Substitutions in a minibinder against a bacterial DUF1611 protein

The target was a bacterial protein containing a DUF1611 domain, and the sequence used may represent only one domain of it.

Target sequence: MTPRLRVVDSITELRPGLDAGCLAVSGSHGGISSAQYAWAARPLLAVFNDAGVGKDRAGLAALPFLQGHGIAACTVGHHSARIGEARSTLDEGVISHCNERALALGAAPGQACAALIERLMGGAG

The site lay across several short helical segments and the loops around them, mixing small polar, charged and hydrophobic residues. The binder was a helical protein of 78 residues.

Starting sequence: MTVEEFYNKYKILEPFDRVLALLKLVENGEAKIGSKEDKELAKKFIEEAKEYIQENLGAIESGMRVLKKLLKEVEKNQ

This is the structural model for those sequences.
């Protein structure tokens, strides 16, 4: 099955019950609150901005949270994409960090976000 | 919705993500920053997000751009 793509500037724009199984590309910071909104929507994969990782690794907190809930998650590096702009995440973002479930989907640091998304949408064949 | 209603619905959001979410709702016509109280609360969100960016976000320039967009919405009809 080919997953739907949701390109949402804020992760809060995902729709619980409607966006399940989607590829969610967001402009949101990869923090714990963003993770909770992603979890409510149950995407196949959620992509965030790492915001330079930040104090206490705040920009990566979504990754272990979503891993524990069975959801693949990764971040794009803050120098590669404009935080708050999901189109920038998708078109310009370079993957910076991945949880284990995202690695199992083929995500890898250094990879273009667009290439990952294209592969996941086209690789269902 | 009003800014106060937004805050009550989305109160777990961290400061930057709060500004981002409110901005998108305003841009989509789903929230309005209308009353003096709404404007004061939105400005408080902006100030808290500035501190959060300085302490927690390496993407300072991009994050400040989002804050400036919400401030522009707050200043409409001044």
């Amino acid at each position: 099955m080919t997953p739907r793509l949701r390109v949402v500037d804020s992760i809060t724009e995902l729709r619980p019950g409607l966006d399940a199984g989607c590829l969610a590309v967001s402009g949101s910071h990869g923090g714990i609150s963003s993770a909770q909104y992603a979890w409510a929507a149950r995407p196949l994969l959620a992509v965030f901005n790492d915001a330079g990782v930040g104090k206490d690794r705040a920009g990566l907190a979504a990754l272990p949270f979503l891993q524990g809930h069975g959801i693949a998650a990764c971040t794009v590096g803050h120098h590669s994409a404009r935080i708050g702009e999901a189109r920038s995440t998708l078109d310009e973002g370079v993957i910076s960090h991945c949880n284990e479930r995202a690695l199992a989907l083929g995500a890898a640091p250094g990879q273009a976000c667009a290439a990952l998304i294209e592969r996941l949408m086209g690789g269902a064949g | 919705m009003t800014v106060e209603e937004f805050y009550n619905k989305y109160k777990i959001l961290e400061p930057f993500d709060r500004v981002l979410a409110l901005l998108k709702l305003v841009e989509n016509g789903e929230a309005k920053i209308g009353s003096k109280e709404d404007k004061e609360l939105a400005k408080k969100f902006i100030e808290e997000a500035k501190e959060y960016i300085q302490e927690n976000l390496g993407a300072i320039e991009s994050g400040m751009r989002v804050l400036k967009k919400l401030l522009k919405e707050v200043e409409k009809n001044q």

Nothing was measured experimentally; all structures and binding effects were computational predictions. Each trial altered the incumbent, the best design up to that point, and was compared with it. The first incumbent was the starting design, which could not be placed on the target with confidence.

Trial 1. F16H, E55D and L57M together were predicted to be detrimental to binding. They made an aromatic residue in binder helix 2 more polar, shortened an acid in helix 3 and exchanged a hydrophobic loop residue. Neither design docked reliably, so contacts could not explain the difference.

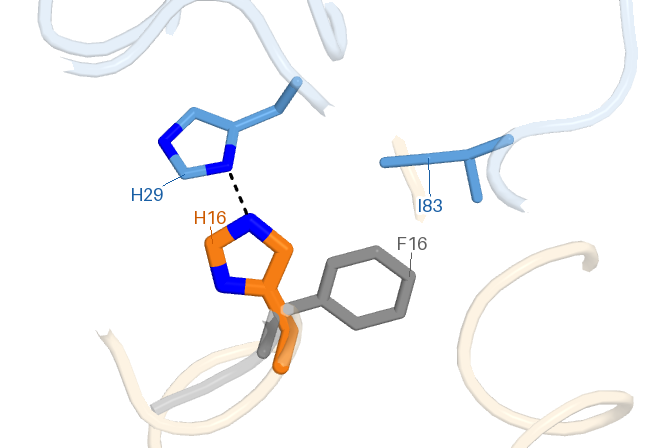
F16H beside target H29 and I83, with the old side chain gray, the new one orange and target residues blue, as in the other close-ups. Only one of the repeated predictions is pictured each time, with dashes for its possible hydrogen bonds; a bond that most other predictions lack is treated as absent in the text.

Trial 2. The variant with L20F, E55D and V66I was predicted to bind worse. It had larger hydrophobic residues in helices 2 and 4 and the shorter acid in helix 3. Its placement was again uncertain, and no single substitution could be blamed. The starting design remained the incumbent.

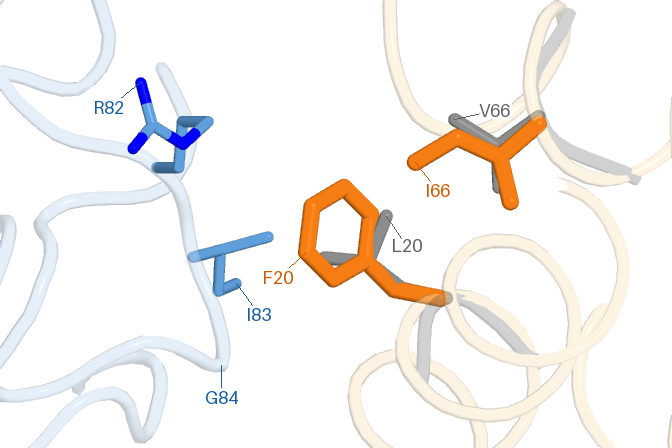
L20F and V66I near target R82, I83 and G84, with the old binder superimposed on the new pose.

Trial 3. The model suggested that D17E, N28K and K43L together tightened binding greatly. A defined complex emerged. In helix 2, binder E17 hydrogen-bonded to target S28 and the backbone of H29 and rested against both, while binder K28 formed a salt bridge with target E13. L43, in helix 3, made no lasting contact. Glutamate's extra reach and lysine's charge plausibly helped, although their effects were not separated. All three were kept.

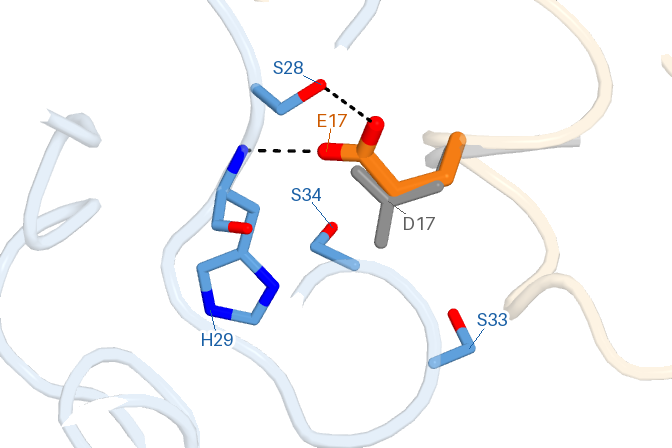
D17E with target S28, H29, S33 and S34.

Trial 4. S62D was predicted to be strongly detrimental. Binder S62, in helix 4, had lain against target R82. An acid might have been expected to suit that arginine, but the variant lost its reliable placement and left no contacts to explain why.

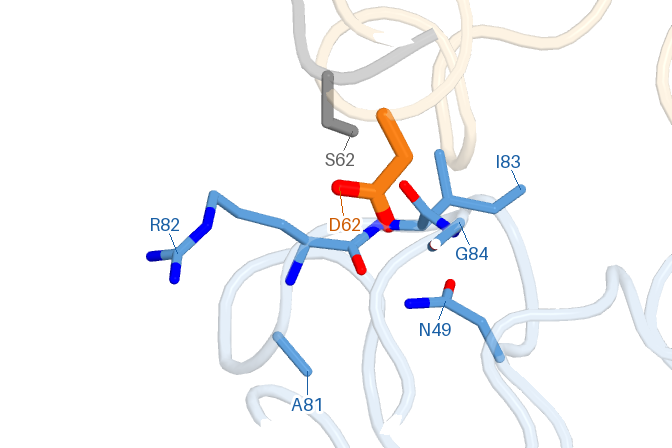
S62D near target R82, I83 and G84, with the variant superimposed on the earlier pose.

Trial 5. The L57F variant was predicted to bind better. Leucine in this binder loop had made no consistent contact, whereas phenylalanine packed against target H29, A51 and I83, probably filling space the smaller residue could not. Binder F16 also met target H29, V66 met I83, and E55 paired with target K55. Binder Y52 lost its hydrogen bond to H29, and S62 left R82. The variant became the incumbent.

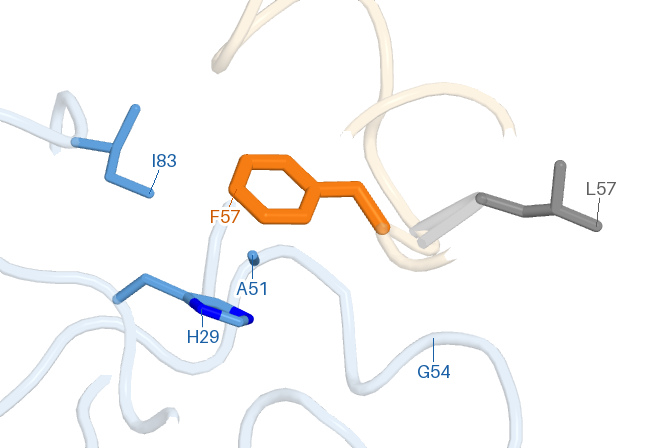
L57F with target H29, A51, G54 and I83, with the old binder superimposed on the new pose.

Trial 6. Modeling suggested that S62D, now made alongside F57, tightened binding. Serine had only grazed target I83; aspartate packed against R82 and I83 and hydrogen-bonded to the I83 backbone. Binder Y52 regained its bond to target H29, while V66 left I83. The contrast with trial 4 suggested that F57 had settled the interface in a way that accommodated the acid. D62 was kept.

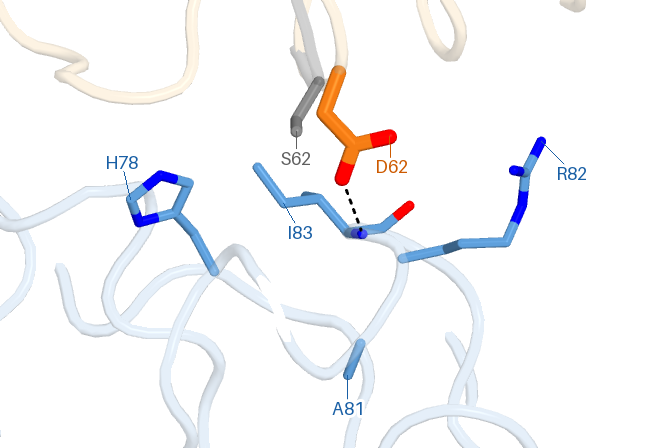
S62D with target H78, A81, R82 and I83.

Trial 7. E17M was expected to be highly detrimental to binding. Binder E17 had hydrogen-bonded to target S28 and H29, and with methionine the complex became uncertain. Methionine has a similar length but no carboxylate, so the polar tip appeared to be what this position needed.

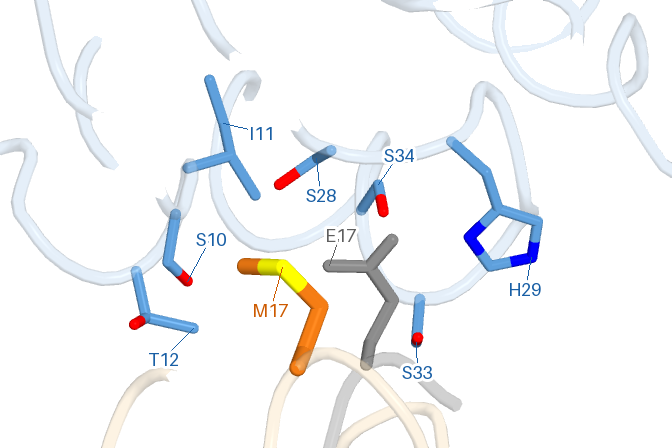
E17M near target S10, S28, H29 and S34, with the variant superimposed on the earlier pose.

Trial 8. The G63A variant was predicted to bind far worse. Binder G63, in helix 4, had only brushed target I83, yet adding a methyl group left no dependable complex. Alanine usually stabilizes helices, so lack of room was a plausible, unconfirmed cause.

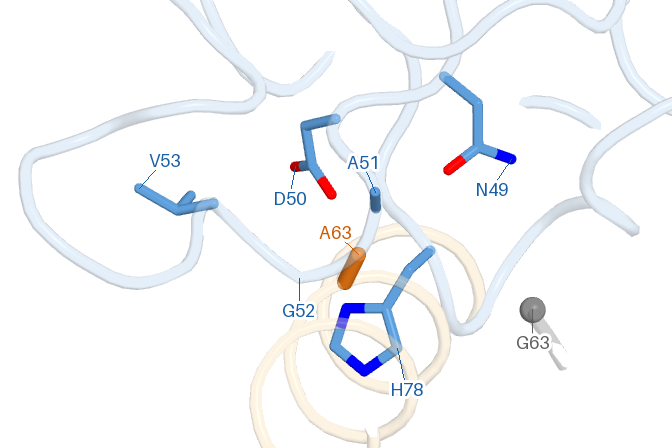
G63A near target N49, A51 and H78, with the variant superimposed on the earlier pose.

Trial 9. The model suggested that N56H loosened binding greatly. Binder N56, at the end of helix 3, had packed against target A58 and shared a backbone hydrogen bond with target K55. The variant could not be placed reliably, perhaps because a ring did not fit where the backbones approached so closely.

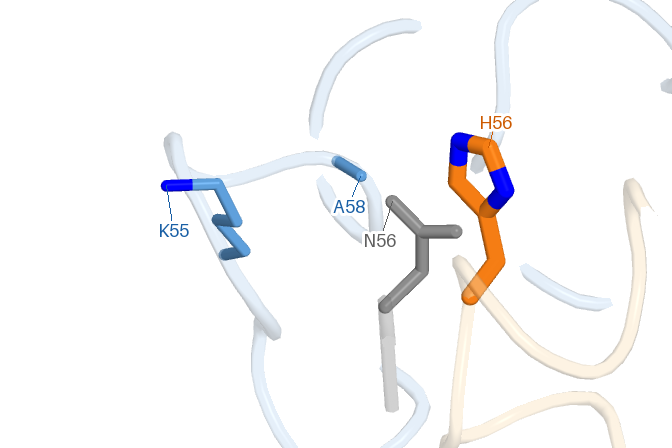
N56H with target K55 and A58.

Trial 10. R65D was predicted to be neutral for binding. Binder R65, in helix 4, had formed a salt bridge with target E85 and a hydrogen bond to the I83 backbone, but had also pressed against the like-charged R82. Aspartate made no persistent contact; binder D62 also lost hold of target I83, and Y52 lost its bond to H29. Relief of repulsion may have offset these losses. The incumbent stayed.

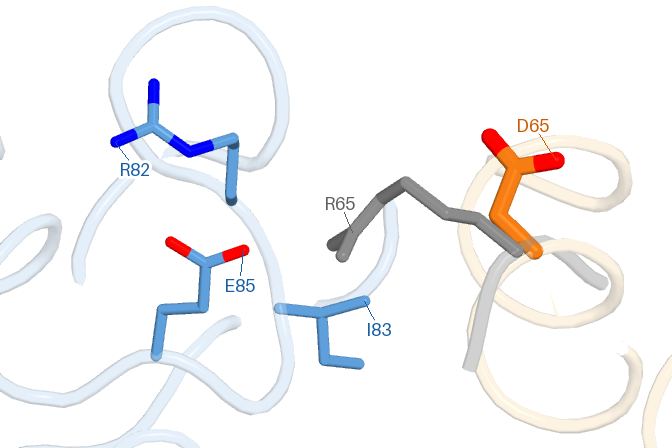
R65D with target R82, I83 and E85.

Trial 11. The L13Q variant was predicted to bind worse. Leucine, in the loop before binder helix 2, had packed against target T12 and Y37, and glutamine kept neither contact. Neighboring contacts shifted, with binder E14 losing a hydrogen bond to target S33. The patch seemed to prefer a nonpolar partner.

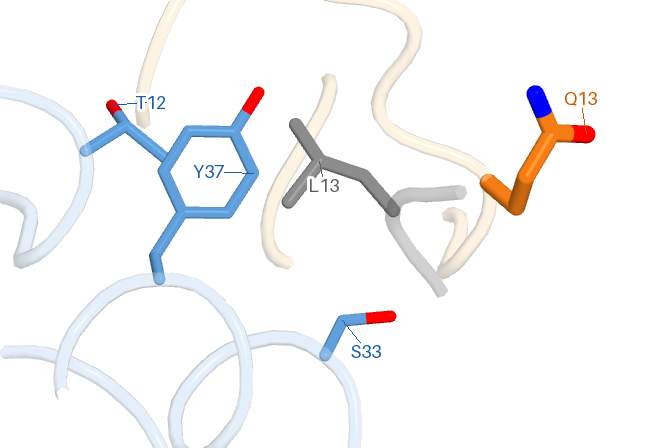
L13Q with target T12, S33 and Y37.

Trial 12. Modeling suggested that L20F alone loosened binding markedly. Binder L20, in helix 2, had rested on target S10 and G84. Phenylalanine kept these contacts and added D9, but binder A21 left target T12, and D62 and R65 lost their bonds to the I83 backbone. The larger ring may have wedged the surfaces apart.

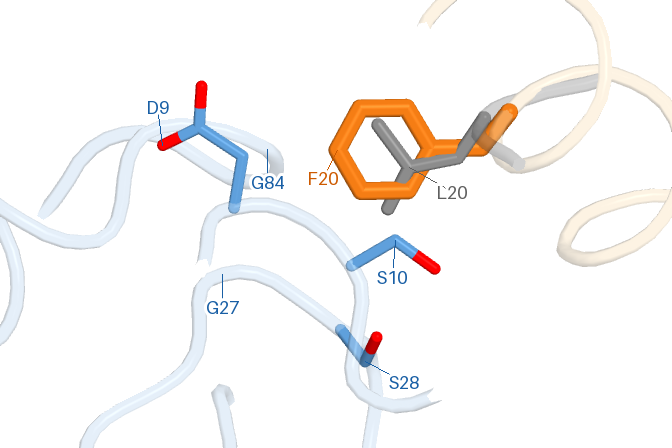
L20F with target D9, S10, G27, S28 and G84.

Trial 13. E17M, A21I and A59L together were predicted to be strongly detrimental. Binder A21, in helix 2, had touched target T12. A59, in a loop, had packed against target A51 and H78 and shared a backbone hydrogen bond with A51. No reliable complex remained. Since E17M alone had done the same, the two enlargements could not be judged.

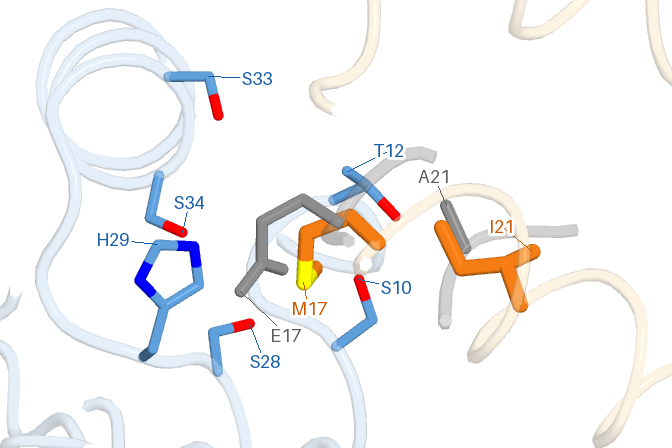
E17M and A21I near target S10, T12, S28 and H29.

Trial 14. The I60P variant was predicted to bind better. Neither residue made a sustained target contact. Binder V66 returned to target I83, while A21 left T12, Y52 lost its bond to H29, and A59 stopped packing on A51. These shifts did not explain the gain, but proline suits the first turn of a helix and may have stiffened the start of helix 4. It was carried forward.

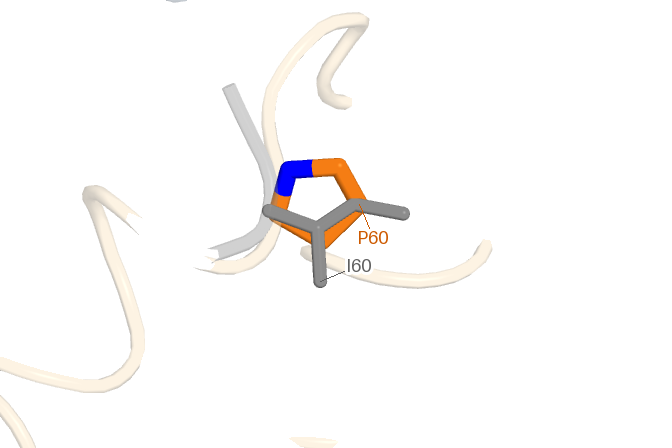
I60P, with no target residue close enough to be drawn.

Trial 15. The model suggested that E17Q loosened binding. Glutamine preserved the hydrogen bonds that binder E17 now made to target S10, S28 and S34, but lost the packing on S28 and the bond to the H29 backbone. A charged carboxylate, accepting hydrogen bonds at both oxygens, apparently suited this cluster better than an amide.

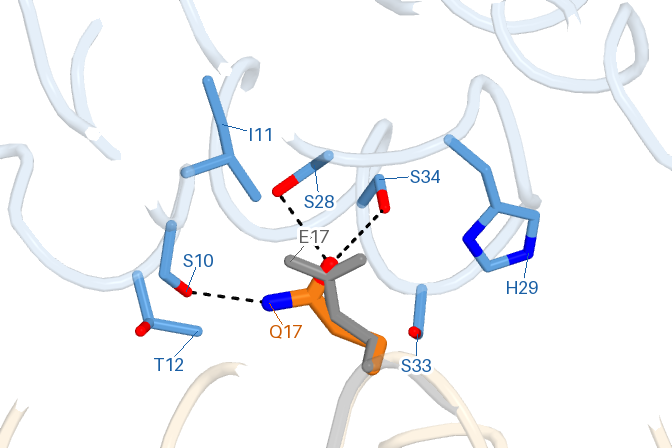
E17Q with target S10, S28, H29 and S34.

Trial 16. E14A was expected to be neutral for binding. Binder E14, in the loop before helix 2, had packed against target G31 and S33 and hydrogen-bonded to I32 and S33. Alanine retained only the bond from its own backbone to S33, suggesting that the side chain contributed little overall. The incumbent was retained.

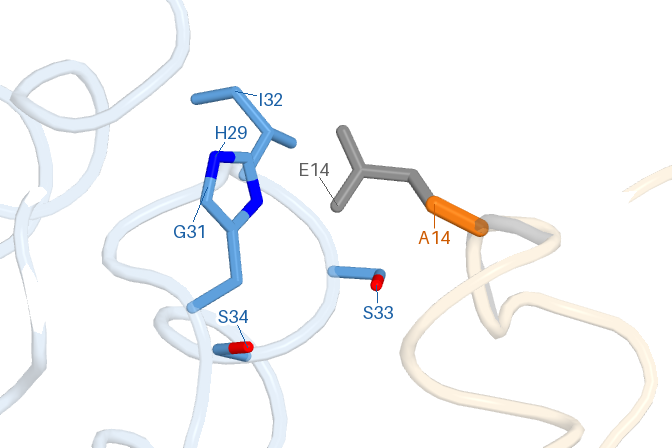
E14A with target G31, I32 and S33.

Trial 17. The K24F variant was predicted to bind far worse. Binder K24, in helix 2, had formed a salt bridge with target D9. Phenylalanine lay against target E13 instead, and the bridges from binder K28 to target E13 and from binder E55 to target K55 also disappeared. A nonpolar ring was probably a poor partner for this acidic patch.

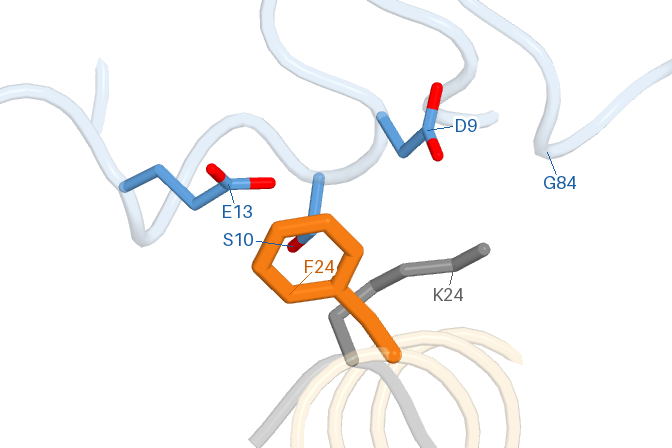
K24F with target D9, S10, E13 and G84.

The best design was that of trial 14, carrying D17E, N28K, K43L, L57F, I60P and S62D. It had a confidently modeled interface and was predicted to bind far better than the starting design.

Final sequence: MTVEEFYNKYKILEPFERVLALLKLVEKGEAKIGSKEDKELALKFIEEAKEYIQENFGAPEDGMRVLKKLLKEVEKNQ

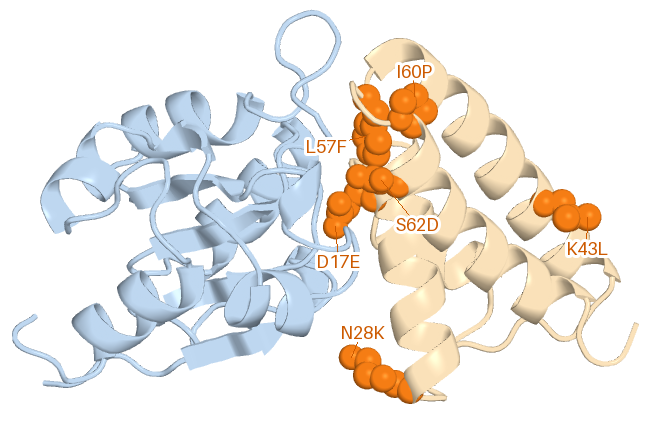
The final complex, with the target pale blue, the binder pale orange and side chains that differ from the start shown as orange spheres.

The predictions favored a binder with glutamate at position 17, reaching target S10, S28, S34 and the H29 backbone; glutamine there was poorer and methionine much poorer. They favored phenylalanine at 57 against target H29, A51 and I83, and leucines at 13 and 20 against T12 and Y37 and against S10 and G84, respectively. Lysine at 24 suited target D9, and lysine at 28 paired with target E13, although it was never tested alone. Proline at 60 helped without touching the target, and aspartate at 62 helped only once F57 was present. The side chains of binder E14 and R65 appeared replaceable despite their contacts. The changes to avoid, according to the predictions, were added bulk at binder positions 20, 56 and 63, a polar residue at 13, and nonpolar replacements for the charges at 17 and 24.